# Nanobody design against acetolactate synthase

The target is acetolactate synthase from Paracoccaceae, possibly a single domain of it.

Target sequence: MAVPSGQAVSLQDVIWNVPGPEGMTLRFRFLAPGIAPGGGVDFDTASADMQHLCDSFALPRIAAQGPHPEQVIISMSDVAVAFGEAAPEATQYFEAFRIEDGACIWEIY

Starting nanobody, numbered sequentially like the target: QVQLQESGGGLVQPGGSLRLSCAASGSTISGYRVGWYRQPPGKQREWVATISTKGRTRYADSVKGRFAISRDNAKNTVYLQMNDLKPEDTAVYYCNADNPFSDSWGQGTQVTVSS

Computed backbone of the complex, before any changes:
């Protein structure tokens, strides 16, 4: 899918922290090989891509579902890592957002 | 991996107070966001409160003004102070510690609010 940096990005999975409308956090987990050491995509570049992914990918899918999460997490990993597994050799970045007035507003995690 | 143990639940009359503790072991809690969730009888688990790694707190509307979450990183523990308890607060309370890539849950502690 297209992001501002032009790097390759694909969706790994989407995870709610608890089921139903009382869920707090919705995680969109992406693969982005370009963030690996020497891959040319640093955190600042990836951060702009993650903002775009929240606005263009996550928001439309959340709006289609009705109730909004309290927080959206967009994450990138250079290799696939199962949720909950330690991955000391993987490069992983994330940003957190709240949804306000139909937009993803960055917030500290 | 961080391991969590809740304590402090019990039977209390409406209007009463309890303080729940979530003690962490196996890793420091300081790197984790911590939340309290509850599961009322016959219902799904629902979010109650969250405290960020930097101490920012957020609450579900049903508990705002009555509950307070806090963290003590030196004791590796997170607390939920519950005041003005109501029968609808009856539930098993769970703590959850997460980072963006993982989470861990405690076993739960029962809170019963009954006259």
């Amino acid at each position: 899918m297209a992001v501002p940096s032009g790097q390759a990005v694909s969706l790994q999975d989407v995870i709610w922290n608890v089921p139903g409308p009382e869920g707090m956090t919705l995680r969109f987990r992406f693969l982005a090989p370009g963030i690996a050491p020497g891959g040319g995509v640093d955190f600042d570049t990836a951060s702009a891509d993650m903002q775009h992914l929240c606005d263009s990918f996550a928001l439309p899918r959340i709006a289609a579902q009705g109730p909004h999460p309290e927080q959206v997490i967009i994450s990138m990993s250079d290799v696939a890592v199962a949720f909950g597994e330690a991955a000391p050799e993987a490069t992983q970045y994330f940003e957190a957002f709240r949804i306000e007035d139909g937009a993803c507003i960055w917030e500290i995690y | 991996q961080v391991q969590l143990q809740e304590s402090g639940g019990g039977l209390v009359q409406p209007g009463g107070s309890l303080r729940l503790s979530c003690a962490a072991s196996g890793s420091t809690i300081s790197g984790y966001r911590v939340g309290w969730y509850r599961q009322p009888p016959g219902k799904q688990r629902e979010w109650v409160a969250t405290i960020s790694t930097k101490g920012r707190t957020r609450y579900a509307d049903s508990v705002k003004g009555r509950f307070a979450i806090s963290r003590d990183n030196a004791k590796n523990t997170v607390y939920l102070q519950m005041n003005d308890l109501k029968p609808e607060d009856t539930a098993v309370y769970y703590c959850n510690a997460d980072n963006p890539f993982s989470d861990s849950w405690g076993q739960g502690t029962q809170v019963t609010v009954s006259s």

All structures and outcomes described here are computed predictions, unverified by experiment.

## R58→Y

The R58→Y mutant is predicted to bind the target worse than the starting design. In the binder's CDR2, R58 forms salt bridges with target E70 and E107. Tyrosine has no charge to offer these acidic loop residues, which probably explains why the mutant finds no reliable placement. The starting sequence remains the working design.

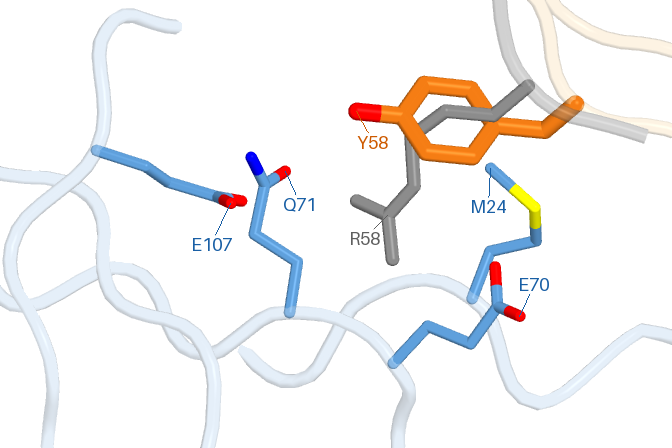
R58→Y near target M24, E70 and E107, with the old side chain gray, the new one orange and target residues blue. In every panel, a dashed line is a polar contact in that particular model; the discussion ignores those that don't recur across predictions.

## N99→D and F101→W

Next to the working design, the mutant with N99→D and F101→W in CDR3 is predicted to bind better. Binder residue 99 hydrogen-bonds to target R27 through its backbone both before and after. W101 keeps the phenylalanine's backbone bond to target G84 and its contacts with Q92 and F94, and also reaches S75 and Y93. Elsewhere, binder R33 settles against target T25, while binder S102 loses contact with G84.

The larger indole plausibly covers more of the target's strand surface, and aspartate may suit the nearby arginine, though neither change is tested alone. Both enter the working design.

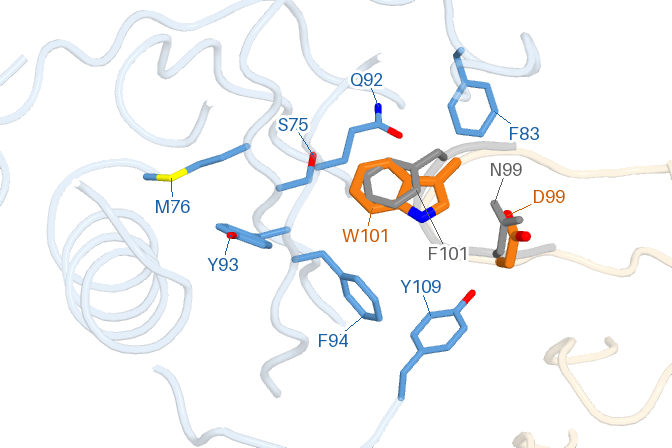
F101→W and N99→D with target S75, Q92, Y93 and F94.

## T50→K, D98→A and D103→L

Against the target, the mutant with T50→K, D98→A and D103→L performs far worse in prediction than the working design. In CDR3, D98 forms a salt bridge with target R27 and hydrogen-bonds to Y109, while D103 rests against target F83. T50, in CDR2, has no consistent partner. Alanine cannot make the salt bridge, a likely reason that no dependable complex emerges, although the other changes may contribute. None is kept.

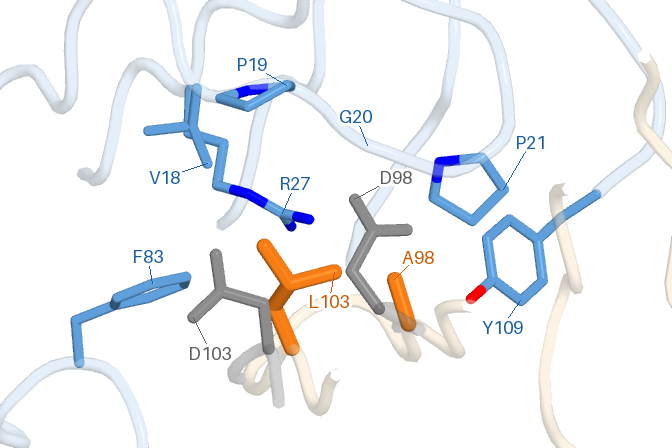
D98→A and D103→L near target R27, F83 and Y109.

## D98→K and D103→V

With D98→K and D103→V, the mutant's predicted binding falls far short of the working design's. Lysine puts a positive charge where the binder's aspartate pairs with target R27, and valine replaces the aspartate beside target F83. Repulsion from R27 could explain the uncertain placement, but valine's share is unknown. Both aspartates stay.

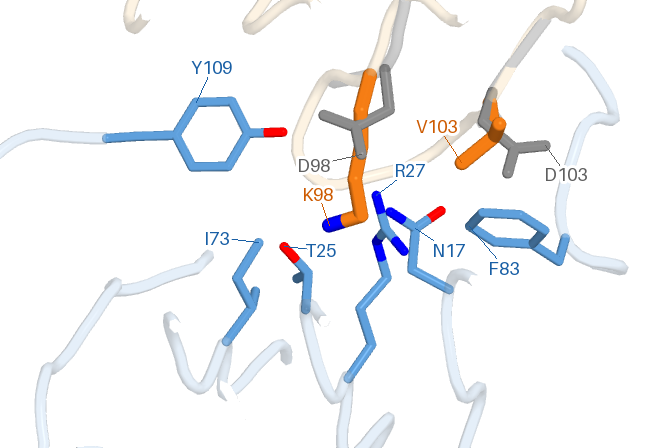
D98→K and D103→V near target R27, F83 and Y109.

## R33→Q, T53→I and K54→S

If we introduce R33→Q, T53→I and K54→S, we see tighter predicted binding. In CDR1, R33 hydrogen-bonds to target T25 and Q71 but sits close to the like-charged target R27. Q33 gives up T25 while keeping the Q71 bond and a contact with target Y109. In CDR2, I53 trades threonine's hydrogen bond to the Y109 backbone for packing against that residue. K54 leans on target I108, whereas S54 only grazes I108 and Y109.

Around them, binder T50 meets target M24, P100 gains a backbone bond to R27 and S102 returns to G84, while R58 loses its bridge to E70. Relief of repulsion and nonpolar contact with Y109 are both plausible causes of the gain. All three changes are carried forward.

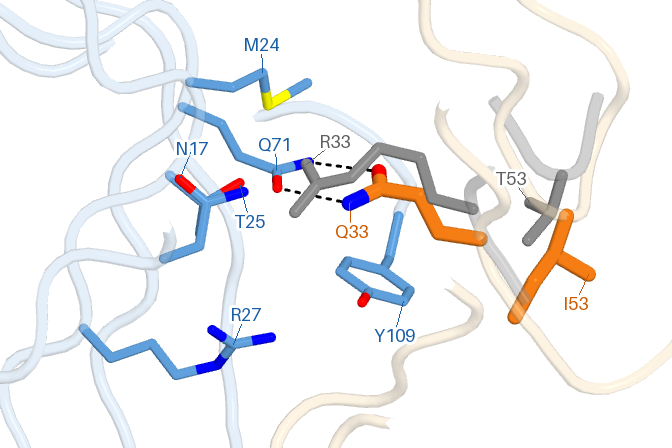
R33→Q and T53→I with target T25, R27, Q71 and Y109.

## R58→Q and D99→G

The mutant with R58→Q and D99→G is predicted to engage the target far less strongly than the working design does. Binder R58 now lies against target M24 and pairs with E107. Glutamine removes that charge, and glycine may loosen the CDR3 backbone where it bonds to target R27. Either could account for the lack of a settled complex, and both are dropped.

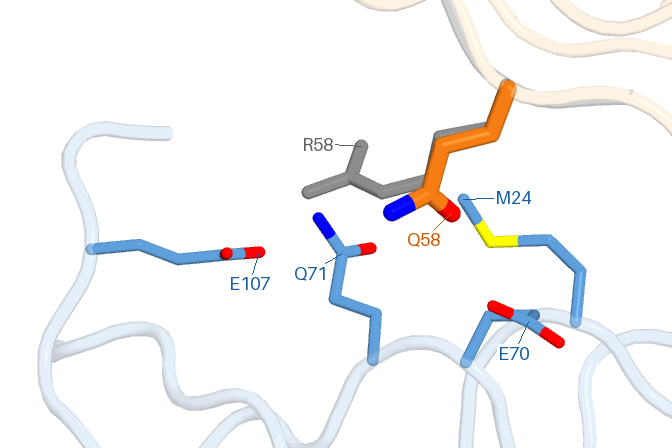
R58→Q near target M24, E70 and E107.

## R58→Q and S102→K

The mutant with R58→Q and S102→K is expected to bind far worse, with no trustworthy placement. The salt bridge to target E107 is again forfeited, and a long, charged lysine replaces the small CDR3 serine against target G84. Together with the tyrosine result, this suggests that binder position 58 needs its charge. The working design is unchanged.

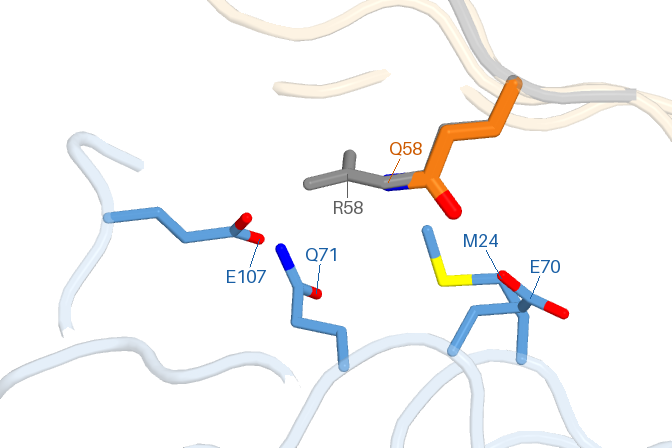
R58→Q with target M24, E70, Q71 and E107.

## S54→Y and R56→S

Next to the working design, the mutant with S54→Y and R56→S binds far worse in the model. Binder R56 also forms a salt bridge with target E107, which serine cannot replace. Tyrosine adds bulk where S54 only brushes target I108 and Y109. Lost charge pairing or crowding may be why the complex is poorly defined, and neither change is retained.

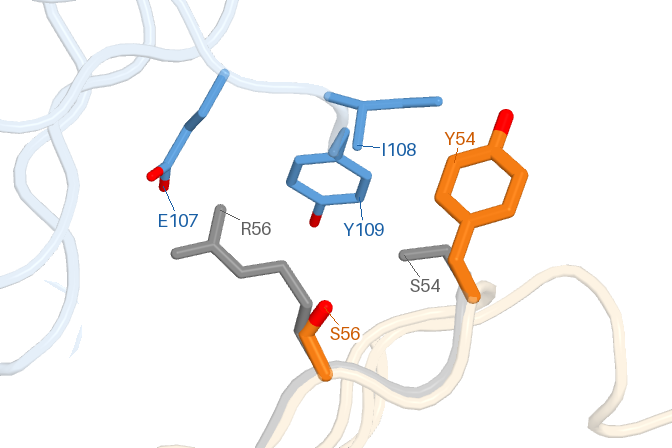
R56→S and S54→Y beside target E107, I108 and Y109.

## S52→V and S102→Y

Against the target, the mutant with S52→V and S102→Y is predicted to perform far worse than the working design. S52 in CDR2 lightly touches target Y109, and S102 lies against target G84. Both replacements are larger and may not fit, but the mutant yields no reliable structure in which to check. The serines remain.

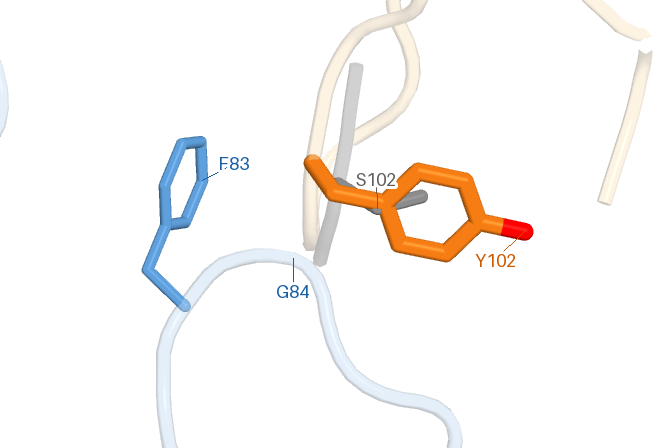
S102→Y near target F83 and G84.

## S102→N and D103→E

With S102→N and D103→E, the mutant's computed binding greatly underperforms the working design's, and its placement is uncertain. These CDR3 residues lie against target G84 and F83, respectively. The changes preserve polarity and charge but add size, which hints that there is little room along this target loop. Both are discarded.

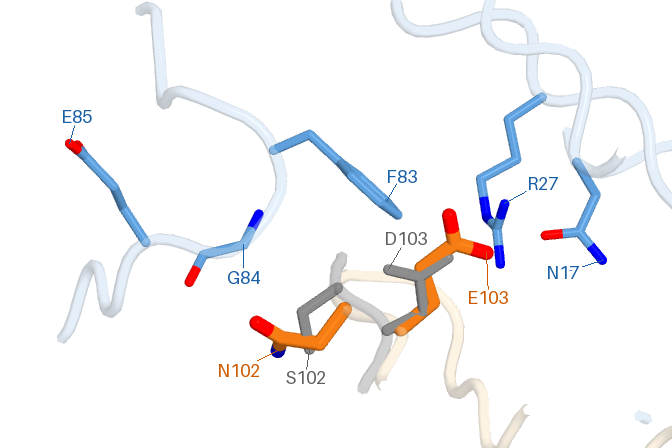
S102→N and D103→E near target R27, F83 and G84.

## R56→I, D98→N and D99→E

If we introduce R56→I, D98→N and D99→E, predicted binding becomes far looser. Isoleucine cannot form the salt bridge to target E107, nor asparagine the one to target R27. Glutamate lengthens the residue whose backbone bonds to R27. Losing charge pairs in both CDR2 and CDR3 probably explains why no clear binding mode appears. The working design stands.

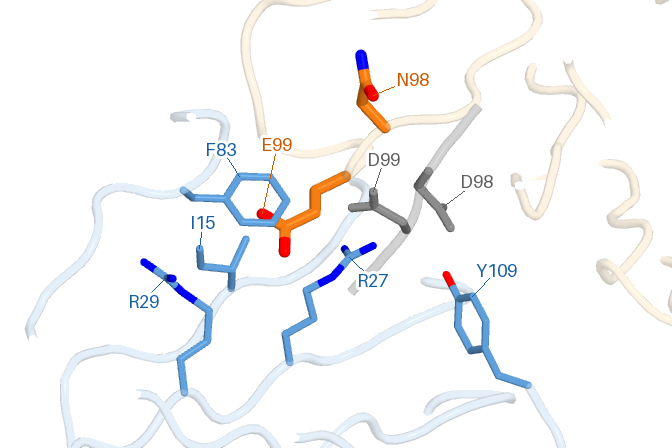
D98→N and D99→E near target R27, R29 and Y109.

## D103→S

The D103→S mutant is predicted to engage the target more strongly than the working design does. Serine rests against target F83 just as aspartate does, while binder D98 loses a hydrogen bond to target Y109 and binder S102 eases away from G84. These contacts do not explain the gain. A small, neutral side chain may simply be easier than a carboxylate to hold beside an aromatic ring. S103 joins the working design.

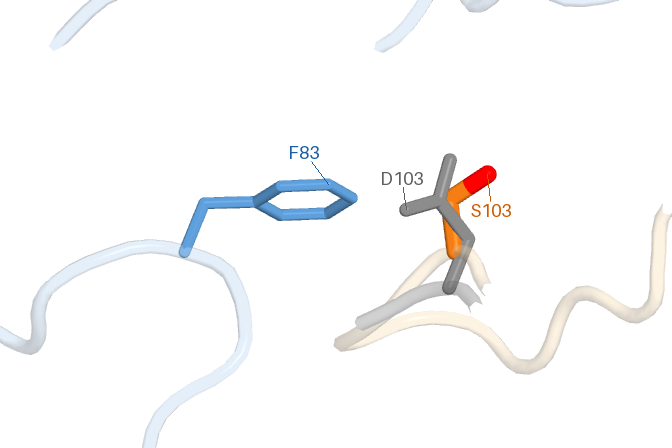
D103→S beside target F83.

## N96→F and S102→E

The mutant with N96→F and S102→E is predicted to bind far worse and has no dependable placement. In CDR3, N96 only skims target N17, and S102 now skims target R27, F83 and G84. Such light contacts explain little, though both larger side chains could crowd the interface or reshape the loop. Neither is adopted.

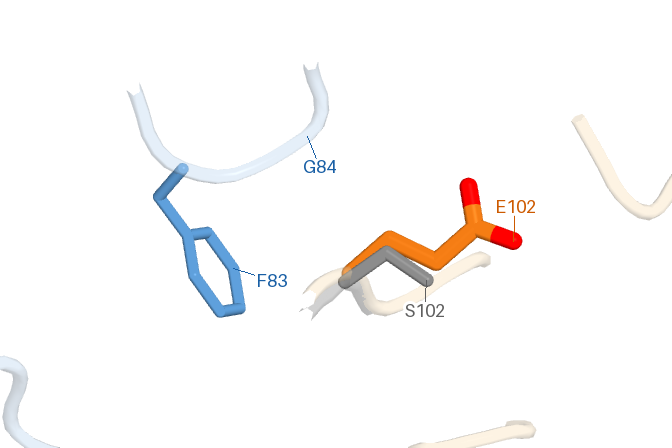
S102→E near target F83 and G84.

## Q33→T and T50→L

Next to the working design, the mutant with Q33→T and T50→L is expected to bind far worse. Binder Q33 hydrogen-bonds to target Q71 and contacts Y109, while binder T50 sits against target M24. Threonine may be too short to reach Q71, and leucine, though chemically suited to methionine, may be too large. The complex is too uncertain to tell, and both changes are set aside.

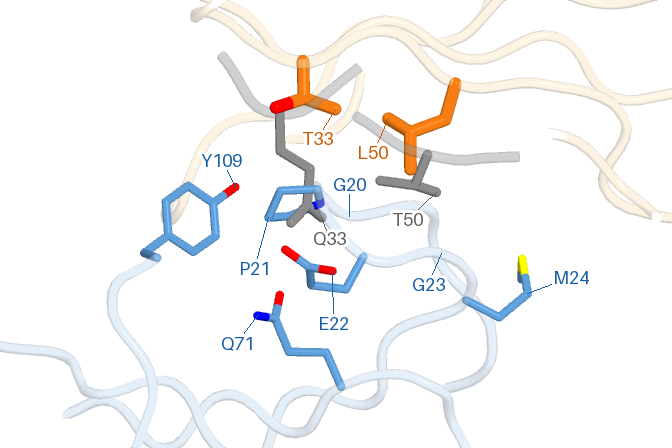
Q33→T and T50→L near target M24, Q71 and Y109.

## G31→D and R56→K

Against the target, the mutant with G31→D and R56→K performs better in prediction than the working design. Binder K56 preserves the salt bridge to target E107, though not arginine's hydrogen bond to the I108 backbone. Position 31, in CDR1, has no lasting target contact as either glycine or aspartate. The contacts leave the gain unexplained, but set beside the serine and isoleucine mutants, the result suggests that positive charge is what matters at 56. Both changes are kept.

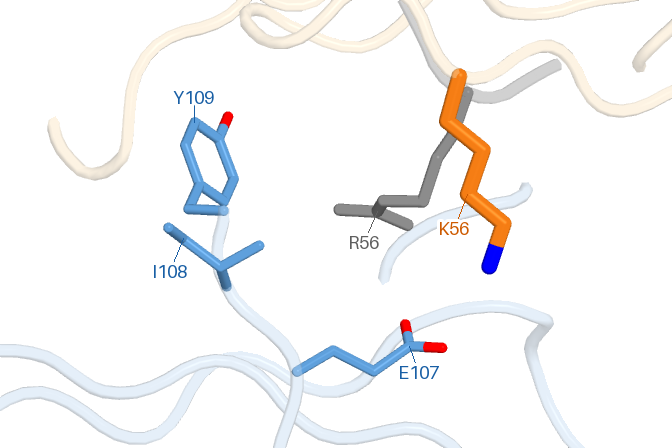
R56→K with target E107, I108 and Y109.

## I53→Y and S103→G

With I53→Y and S103→G, the mutant's predicted binding falls far below the working design's. Binder I53 lies against target Y109, and binder S103 against target F83. Tyrosine may be too bulky for the first site, while glycine removes the side chain at the second and makes CDR3 more flexible. No convincing complex forms in the model, and neither change is carried forward.

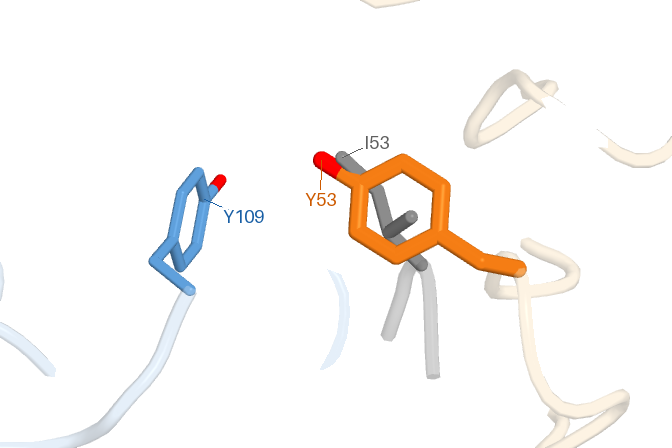
I53→Y beside target Y109.

## I53→N, D98→N and S102→N

If we introduce I53→N, D98→N and S102→N, we see far weaker predicted binding and no settled placement. The changes put a polar amide against target Y109, remove the charge that pairs with target R27, and enlarge the serine near target F83 and G84. The lost salt bridge is a likely contributor, as in the other D98 mutants, but it is never isolated. The working design stays as it is.

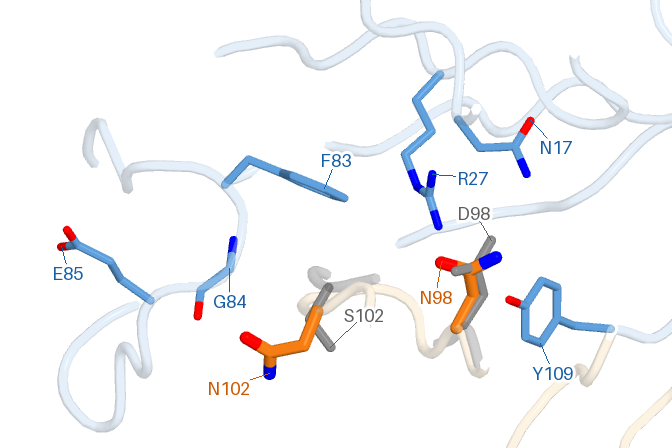
D98→N and S102→N near target R27, F83, G84 and Y109.

## The resulting design

The best design carries G31→D, R33→Q, T53→I, K54→S, R56→K, N99→D, F101→W and D103→S. It is predicted to bind far better than the starting nanobody, and its modelled interface is well defined.

Final sequence: QVQLQESGGGLVQPGGSLRLSCAASGSTISDYQVGWYRQPPGKQREWVATISISGKTRYADSVKGRFAISRDNAKNTVYLQMNDLKPEDTAVYYCNADDPWSSSWGQGTQVTVSS

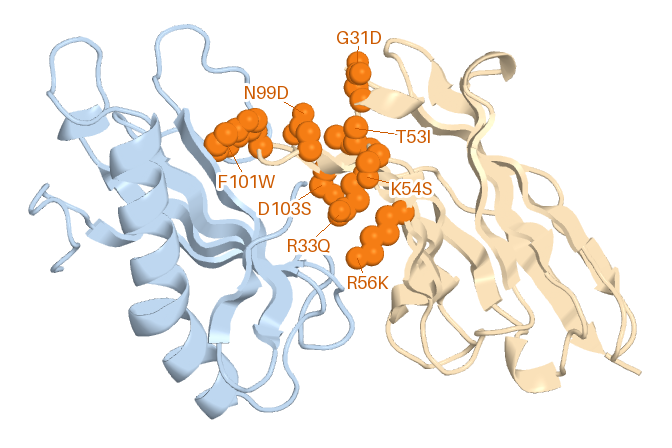
The whole final complex, with the target pale blue, the binder pale orange and the side chains that differ from the start as orange spheres.

## What this target wants from a binder

The predictions favor complementary charges: an aspartate at binder position 98 facing target R27, and positive side chains at 56 and 58 facing target E107. Lysine or arginine serves at 56, while only arginine is supported at 58. Every mutant that removes one of these charges fares worse, although only R58→Y does so as a single change.

In CDR3, the favored arrangement is a large aromatic residue at 101, with tryptophan covering target S75, Q92, Y93 and F94. Backbone bonds run from binder D99 and P100 to target R27, and from W101 to target G84. Small serines suit binder positions 102 and 103, beside target F83 and G84.

Around target Y109, the predictions favor isoleucine at binder position 53 and a neutral glutamine at 33 that also reaches target Q71. Binder T50 and framework W47 meet target M24, with W47 also contacting E70 and forming a backbone bond to E22. Framework Y37, R45 and W105 gather around target V18, and Y37 hydrogen-bonds to N17. These framework positions are untested.

The predictions argue against positive charge near target R27, larger side chains at binder positions 50 and 102, residues bulkier than aspartate at 103, and glycine at 99 or 103. These cautions come from combined changes, so each remains an inference.